Substitutions in a minibinder against a bacterial DUF3842 family protein

The target is a bacterial DUF3842 family protein.

Target sequence: MQIAVIDGQGGGIGSALIAKIRSEFGNELDILALGTNALATAAMLKAGANQGATGENAIRVNAPKVAVIFGSLSIVISDALLGELTGVMANAIIESQAPKILLQPNRYNIHLAGCESQPLPYHIAAAIEQFKQLLGVLKHV

Starting binder: SNSTYMKIPRDMTVEEAEAALLAPQEELGPDALILFTRESEDADGNVTFRASRVDENGEIIPDGQ

This is the structural model for those sequences.
């Protein structure tokens, strides 16, 4: 199955997610890196993604095709990432049938009720555990 | 041609890799949607990617003539 990791700016969150996925699953997963800009895509390709593409059209055409979408919660917020995340991108991601495993953002004055503020490595590990639980459901359905 | 190759050496910085991604854009067309596919890795850890134009549905356009 193919999964997407979506990120912008410098690709820091996306590359950390990919590195953790590779640590847990090796090369078993086909990872499509989708960057809002070329720097983010390059970071995610270097981190170990199998494929990468950049821009609004890349996200629009690929978000419907993947089995799971990873990223910061920012990737579904129009004009997030200092404006790099367009409304077209956000709509394509949210309207995808893929489950979205999204990390708590550390900006935009967003407070997620029921979630503790934790360092990024903690949230990445939690996302991987949630993905493993999701795989259990997909495997048994 | 609808595809080309690029290398990302193991020790390349992210900024250098960004520049490497932009070269296929100029070669394949400034408005082309491009999919980069990891194709091989040599013994030194240098990765070769294939850069391919894709159609409006995100499918790789095969090399023509």

Every structure and every effect on binding described here is computed, and none is measured.

1. What is your call on R10D/F36Y/F49W: keep, cut, or indifferent? The binder's loop residue R10 makes a backbone hydrogen bond to target K46. On its strands, F36 rests against target L45 and G52, and F49 against L45. Indifferent; predicted binding is flat, and the starting design remains the baseline. D10 and Y36 preserve the backbone bonds, Y36 leaves L45, and W49 spans target L45 and N50. Binder R38 loses several contacts, so gains and losses may cancel.

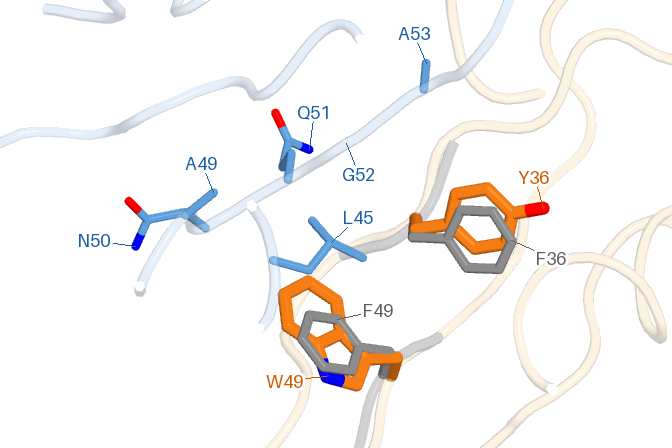
F36Y and F49W near target L45, N50 and G52, with old side chains gray, new ones orange and target residues blue. Here and below, any dashes link polar atoms that lie close in one sampled model; the text goes by what most predictions agree on, which may be fewer bonds.

2. Would L33E make the binder better? L33 sits in a loop and leans on target N57 and A58. Probably, yes; predicted binding improves, and this becomes the baseline. E33 only grazes target T54, N57 and A58. The leucine's packing seems dispensable, but the contacts do not explain the gain.

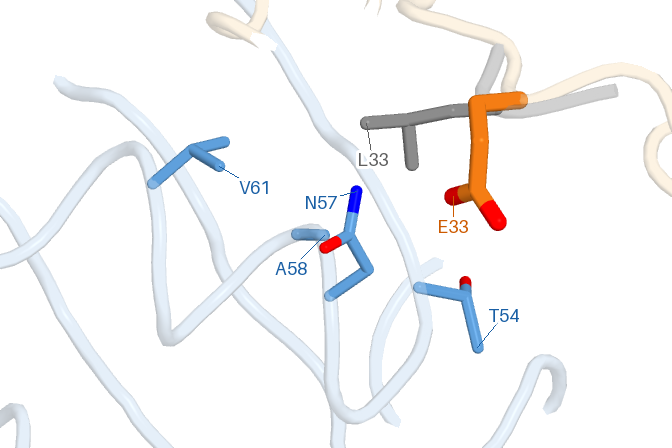
L33E beside target T54, N57, A58 and V61.

3. How do Y5R/P9L/V14A/I61L affect the thermodynamic favourability of binding? V14, on the binder's helix, meets target L39, A43 and K46. P9 brushes K46, while Y5 and I61 have no lasting contact. Predicted favourability goes up, and all four join the baseline. The smaller A14 lightly touches target L39, A42 and A43, L9 still brushes K46, and R5 and L61 stay clear. No added packing accounts for the gain, and no single substitution can claim it.

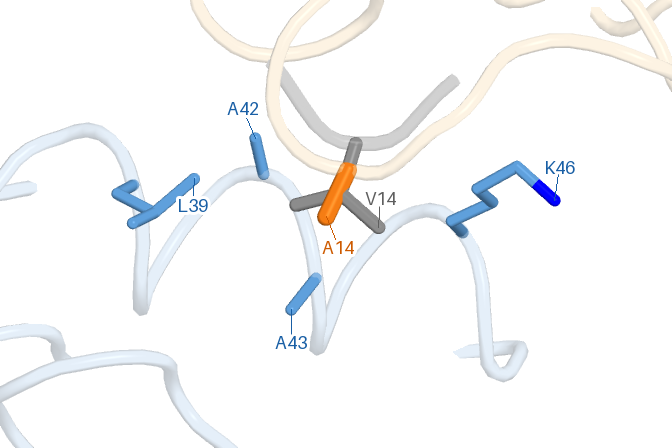
V14A facing target L39, A42, A43 and K46.

4. Keep, cut, or indifferent on I8R/E18D/L35D/E56H? Binder I8 lies against target L45 and K46, E18 against A38 and L39, and L35 against Q51. The backbone of E56 bonds to target N57. Cut; predicted binding is far worse. The complex can no longer be modelled with confidence. Putting charges in place of two nonpolar packing residues is a plausible cause, though the four changes cannot be separated.

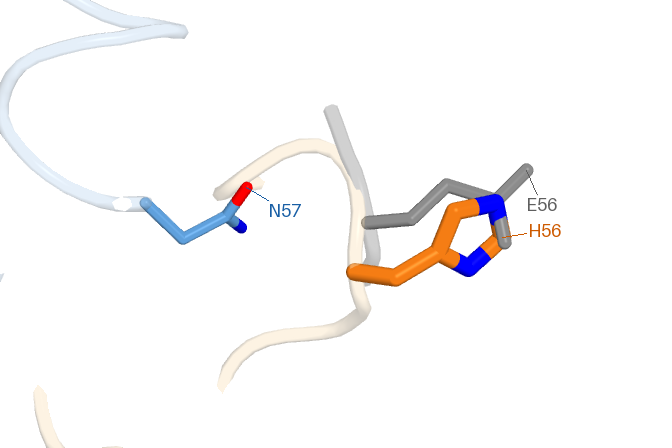
E56H next to target N57.

5. Would K7R/F36I/A43E improve the binder? Its K7 and A43 make no steady contact, while F36 covers target L45 and G52 and pairs with the G52 backbone. Probably not; predicted binding looks much worse. I36 keeps the backbone bond and L45 but stops packing on G52, and binder I8, E18 and L21 each lose a contact. R7 and E43 stay off the target, so suspicion falls on position 36.

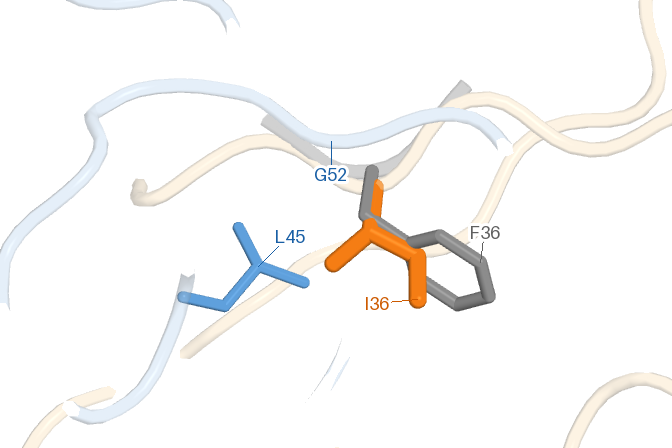
F36I against target L45 and G52.

6. What does F36I alone do to the favourability of binding? Again it replaces the ring lying over target L45 and G52. Predicted favourability goes down sharply. I36 holds L45 and the backbone bond, but packing on G52 goes, as do the contacts of binder I8, R10 and M12 with target K46. Glycine has no side chain, so a flat ring can lie close to it, and a shorter, branched isoleucine probably seats the binder differently.

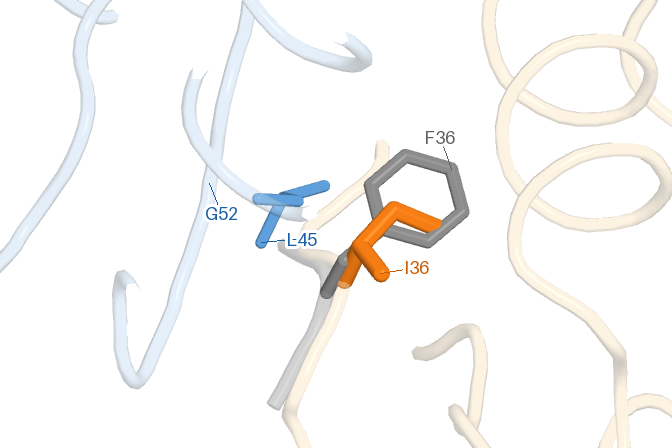
The single substitution F36I, with target L45 and G52.

7. Your call on I8E/L9F/L35S/F36L: keep, cut, or indifferent? Binder I8 contacts target L45 and K46, L9 skims K46, L35 meets Q51, and F36 covers L45 and G52. Cut; binding is predicted to worsen greatly. No reliable bound arrangement emerges. As in step 4, positions 8 and 35 both turn polar, and here the ring at 36 goes too, so the combined loss of nonpolar surface may be responsible.

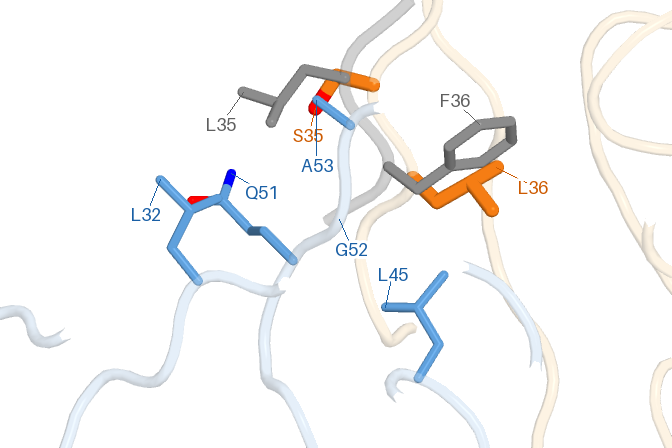
F36L and L35S near target L32, L45, Q51 and G52.

8. Would R10K/F36I/G64A make a better binder? R10 bonds through its backbone to target K46, F36 sits over L45 and G52, and the binder's G64 has no steady partner. Probably not; the prediction is far worse. I36 again gives up packing on G52, K10 loses K46, and A64 stays free. A new salt bridge from binder E18 to target K46 does not rescue the design, and step 6 suggests F36I is enough to explain the drop.

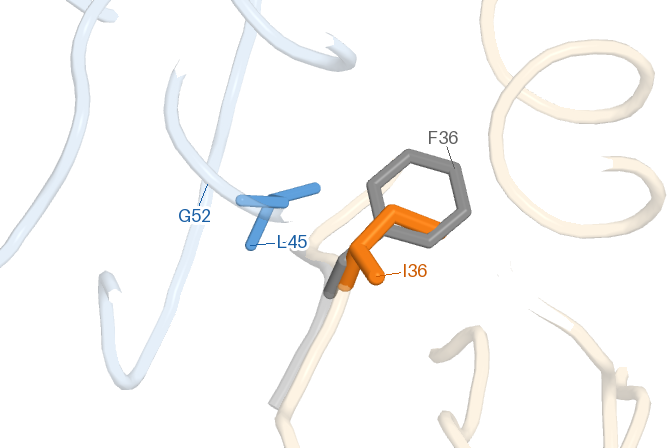
F36I alongside target L45 and G52.

9. How is the favourability of binding affected by A43E? This loop alanine of the binder has no regular contact with the target. In the prediction it is essentially unaffected, and the baseline stands. E43 makes no contact either, which probably explains why a charge is tolerated and further points to F36I in step 5.

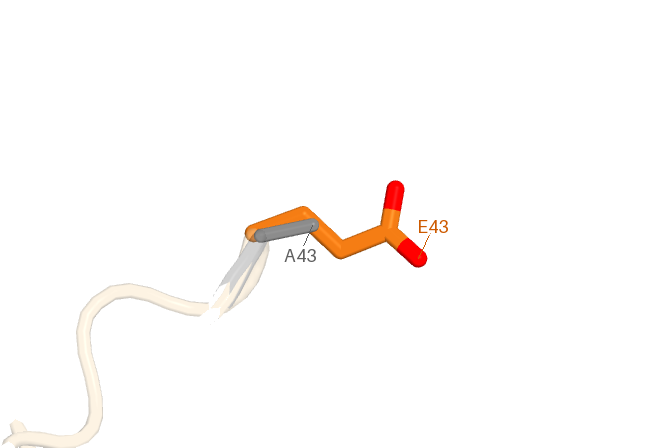
A43E, with no target residue near enough to be drawn.

10. Should we keep F36G, cut it, or be indifferent? The phenylalanine supplies both packing on target L45 and G52 and a backbone bond to G52. Cut; modelled binding worsens badly. G36 retains only the backbone bond, and binder L21 also loses target L45. Backbone pairing alone appears insufficient: glycine leaves the patch uncovered and may loosen the strand as well.

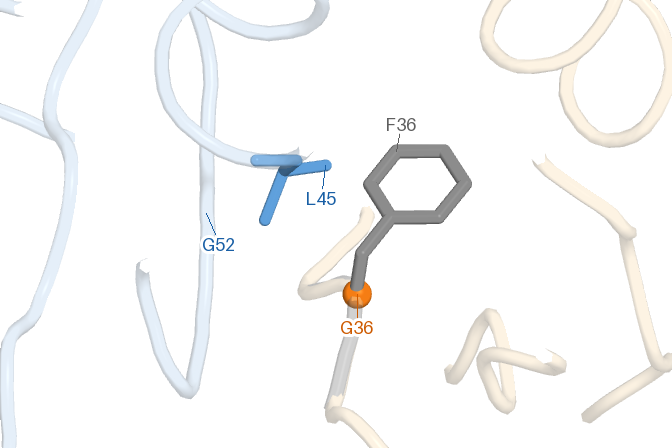
F36G opposite target L45 and G52.

11. Would the binder be better with E15F/E18V/F49L/E56F? On its helix, E15 grazes target L39 and E18 rests on A38 and L39. F49 contacts target L45, and the E56 backbone bonds to target N57. Probably not; predicted binding looks far weaker. F15 makes no steady contact and L49 hardly reaches L45, although V18 keeps its partners and the F56 backbone adds target R60. Thinner cover on L45 may contribute, as may trading three surface charges for greasy side chains.

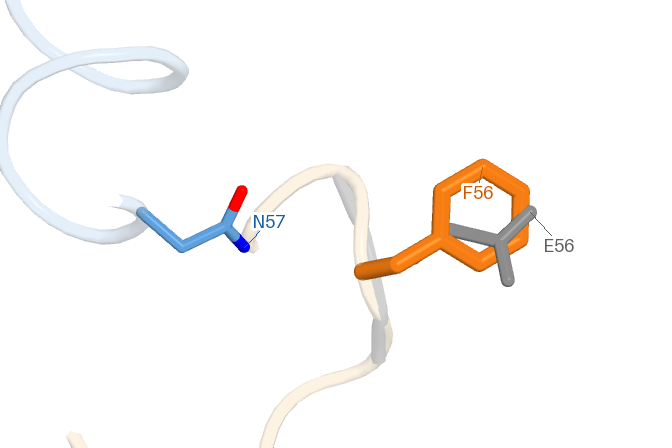
E56F near target N57.

12. How does the favourability of binding respond to T13Y/L21F/E56V? Binder T13 just reaches target K46, L21 fits against T41, A42 and L45, and E56 has its backbone bond to N57. Predicted favourability falls steeply. F21 loses T41, Y13 makes no lasting contact, and V56 keeps the bond. Binder I8, R10 and M12 all let go of target K46. The ring at 21 may be too bulky between the two helices, but it is not tested alone.

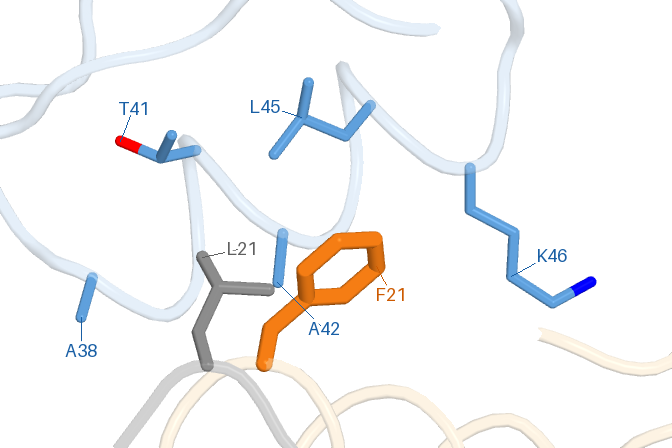
L21F among target A38, T41, A42, L45 and K46.

13. Give me a call on P24V/E26A/L35I: keep, cut, or indifferent? P24 and E26 are in the binder's helix and make no steady contact, while L35 lies against target Q51. Keep; predicted binding improves, giving a new baseline. I35 still meets Q51, and V24 and A26 stay clear. Binder R10 loses its bond to target K46 and F36 its packing on G52, so neither contact is essential in itself. The gain may come from the binder's fold, since removing proline generally helps a helix and isoleucine suits a strand.

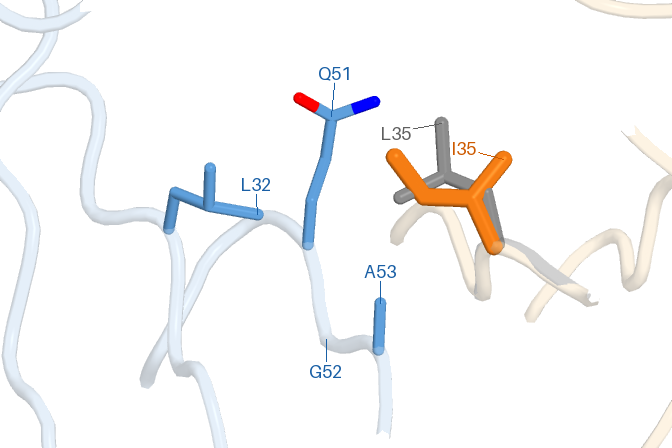
L35I near target L32, Q51, G52 and A53.

14. Would A14I/E15K/I35M make the binder better? In this baseline, A14 contacts target A43, E15 contacts L39, and I35 contacts Q51. Probably not; predicted binding looks unchanged, so the baseline stays. I14 adds target L39 and M35 extends to L32 and A53, while K15 only skims L39. These positions seem to have room for larger side chains, but the extra packing brings no net benefit.

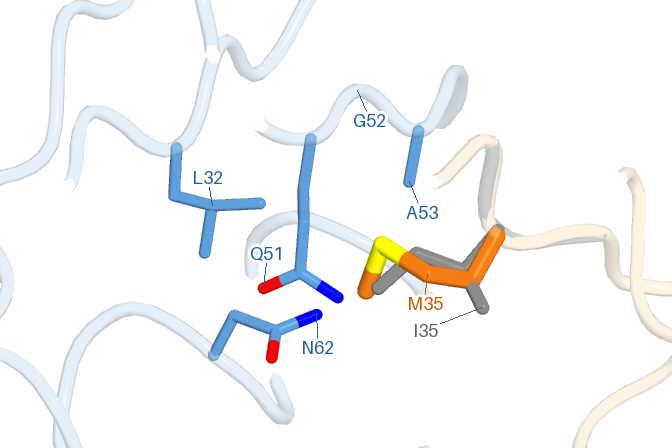
I35M with target L32, Q51 and A53.

15. What happens to the favourability of binding with A14V/A26E/E33L, which restores three starting residues? Binder A14 touches target A43, A26 has no partner, and E33 brushes T54, N57 and A58. It is predicted to stay about level, and the baseline is retained. V14 adds target L39, L33 settles on N57 and E26 stays free, while the salt bridge from binder E59 to target K65 disappears. The advantage of E33 in step 2 may depend on context or be offset here.

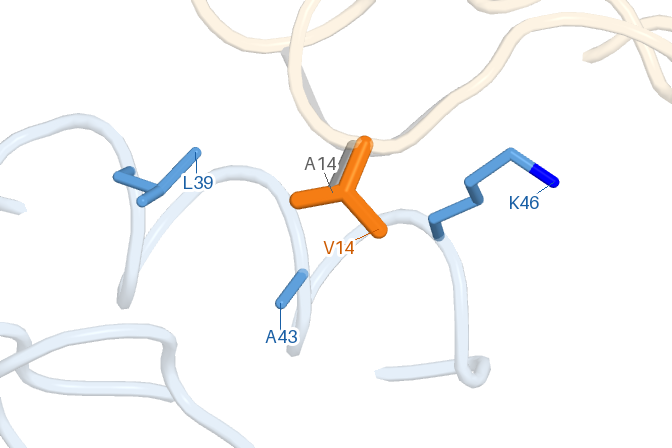
A14V beside target L39, A43 and K46.

16. Keep, cut, or indifferent for E33Q/F36V/F49Y? E33 lightly touches target T54, N57 and A58. F36 and F49 both press on target L45, with F36 also paired to the G52 backbone. Cut; expected binding is much worse. Q33 loses its contacts, Y49 adds a hydrogen bond to the L45 backbone, and V36 keeps both interactions, but binder L21 comes off L45. Given the isoleucine and glycine results, losing the ring at 36 is the likeliest cause.

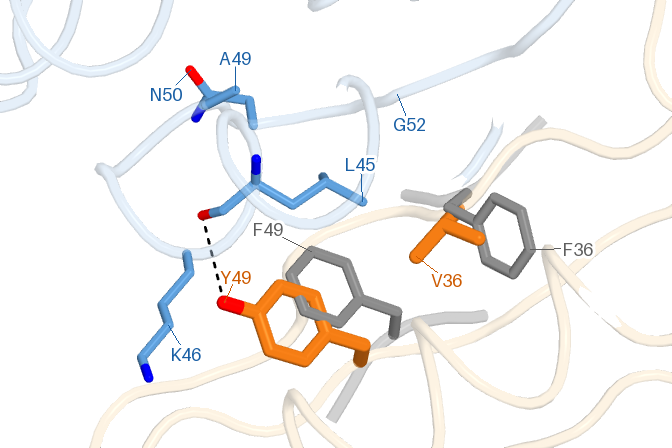
F36V and F49Y around target L45, N50 and G52.

17. Would E15M/E18V/F36W/E56N give a better binder? E15 rests on target L39, E18 on A38 and L39, and F36 on L45, while the E56 backbone bonds to N57 and R60. Probably not; the computed result is far worse. W36 reaches both L45 and G52, V18 and N56 keep their partners, and M15 only grazes L39. Binder A14 loses target A43, and L21 loses T41 and L45. The larger ring may push the helix away, though the same three glutamates are also replaced in step 11, so the cause is uncertain.

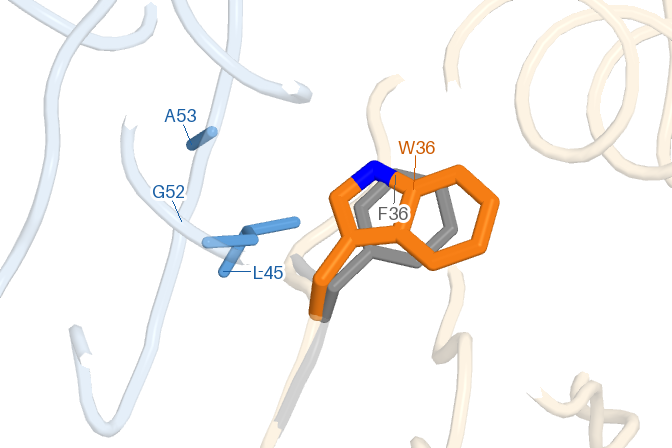
F36W over target L45, G52 and A53.

The best design overall comes from step 13. It carries Y5R/P9L/V14A/P24V/E26A/L33E/L35I/I61L, has a confidently modelled interface, and is predicted to bind far better than the start.

Final binder: SNSTRMKILRDMTAEEAEAALLAVQAELGPDAEIIFTRESEDADGNVTFRASRVDENGEILPDGQ

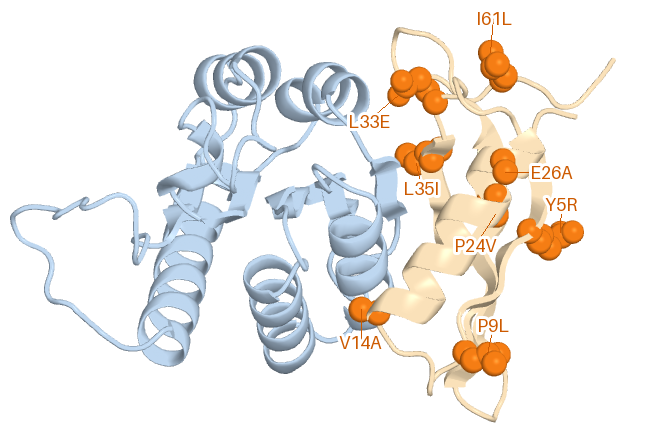
The final complex, with the target pale blue, the binder pale orange and the side chains that differ from the start as orange spheres.

So what does this target want? The predictions favour nonpolar cover for target L45 from binder L21, F36 and F49, beside a strand whose residues 36 and 38 pair with the backbone of target G52 and N50. Position 36 gives the clearest evidence. Phenylalanine is favoured, isoleucine and glycine are each very costly alone, and tyrosine is tolerated in one combination. Position 35 accepts leucine, isoleucine or methionine against target Q51, to which binder T37 also hydrogen bonds.

Around that core, binder I8, M12 and A17 meet target K46, a small or medium nonpolar residue at 14 faces A43, and E15, E18 and L22 lie along A38 and L39. At the edge, the binder's loop at 56 to 59 makes polar contacts with target N57, R60 and K65. The predictions argue against removing the ring at 36. Less certainly, since these changes come only in groups, they also disfavour polar residues at 8 and 35, extra bulk at 21, and replacing the glutamates at 15, 18 and 56 together.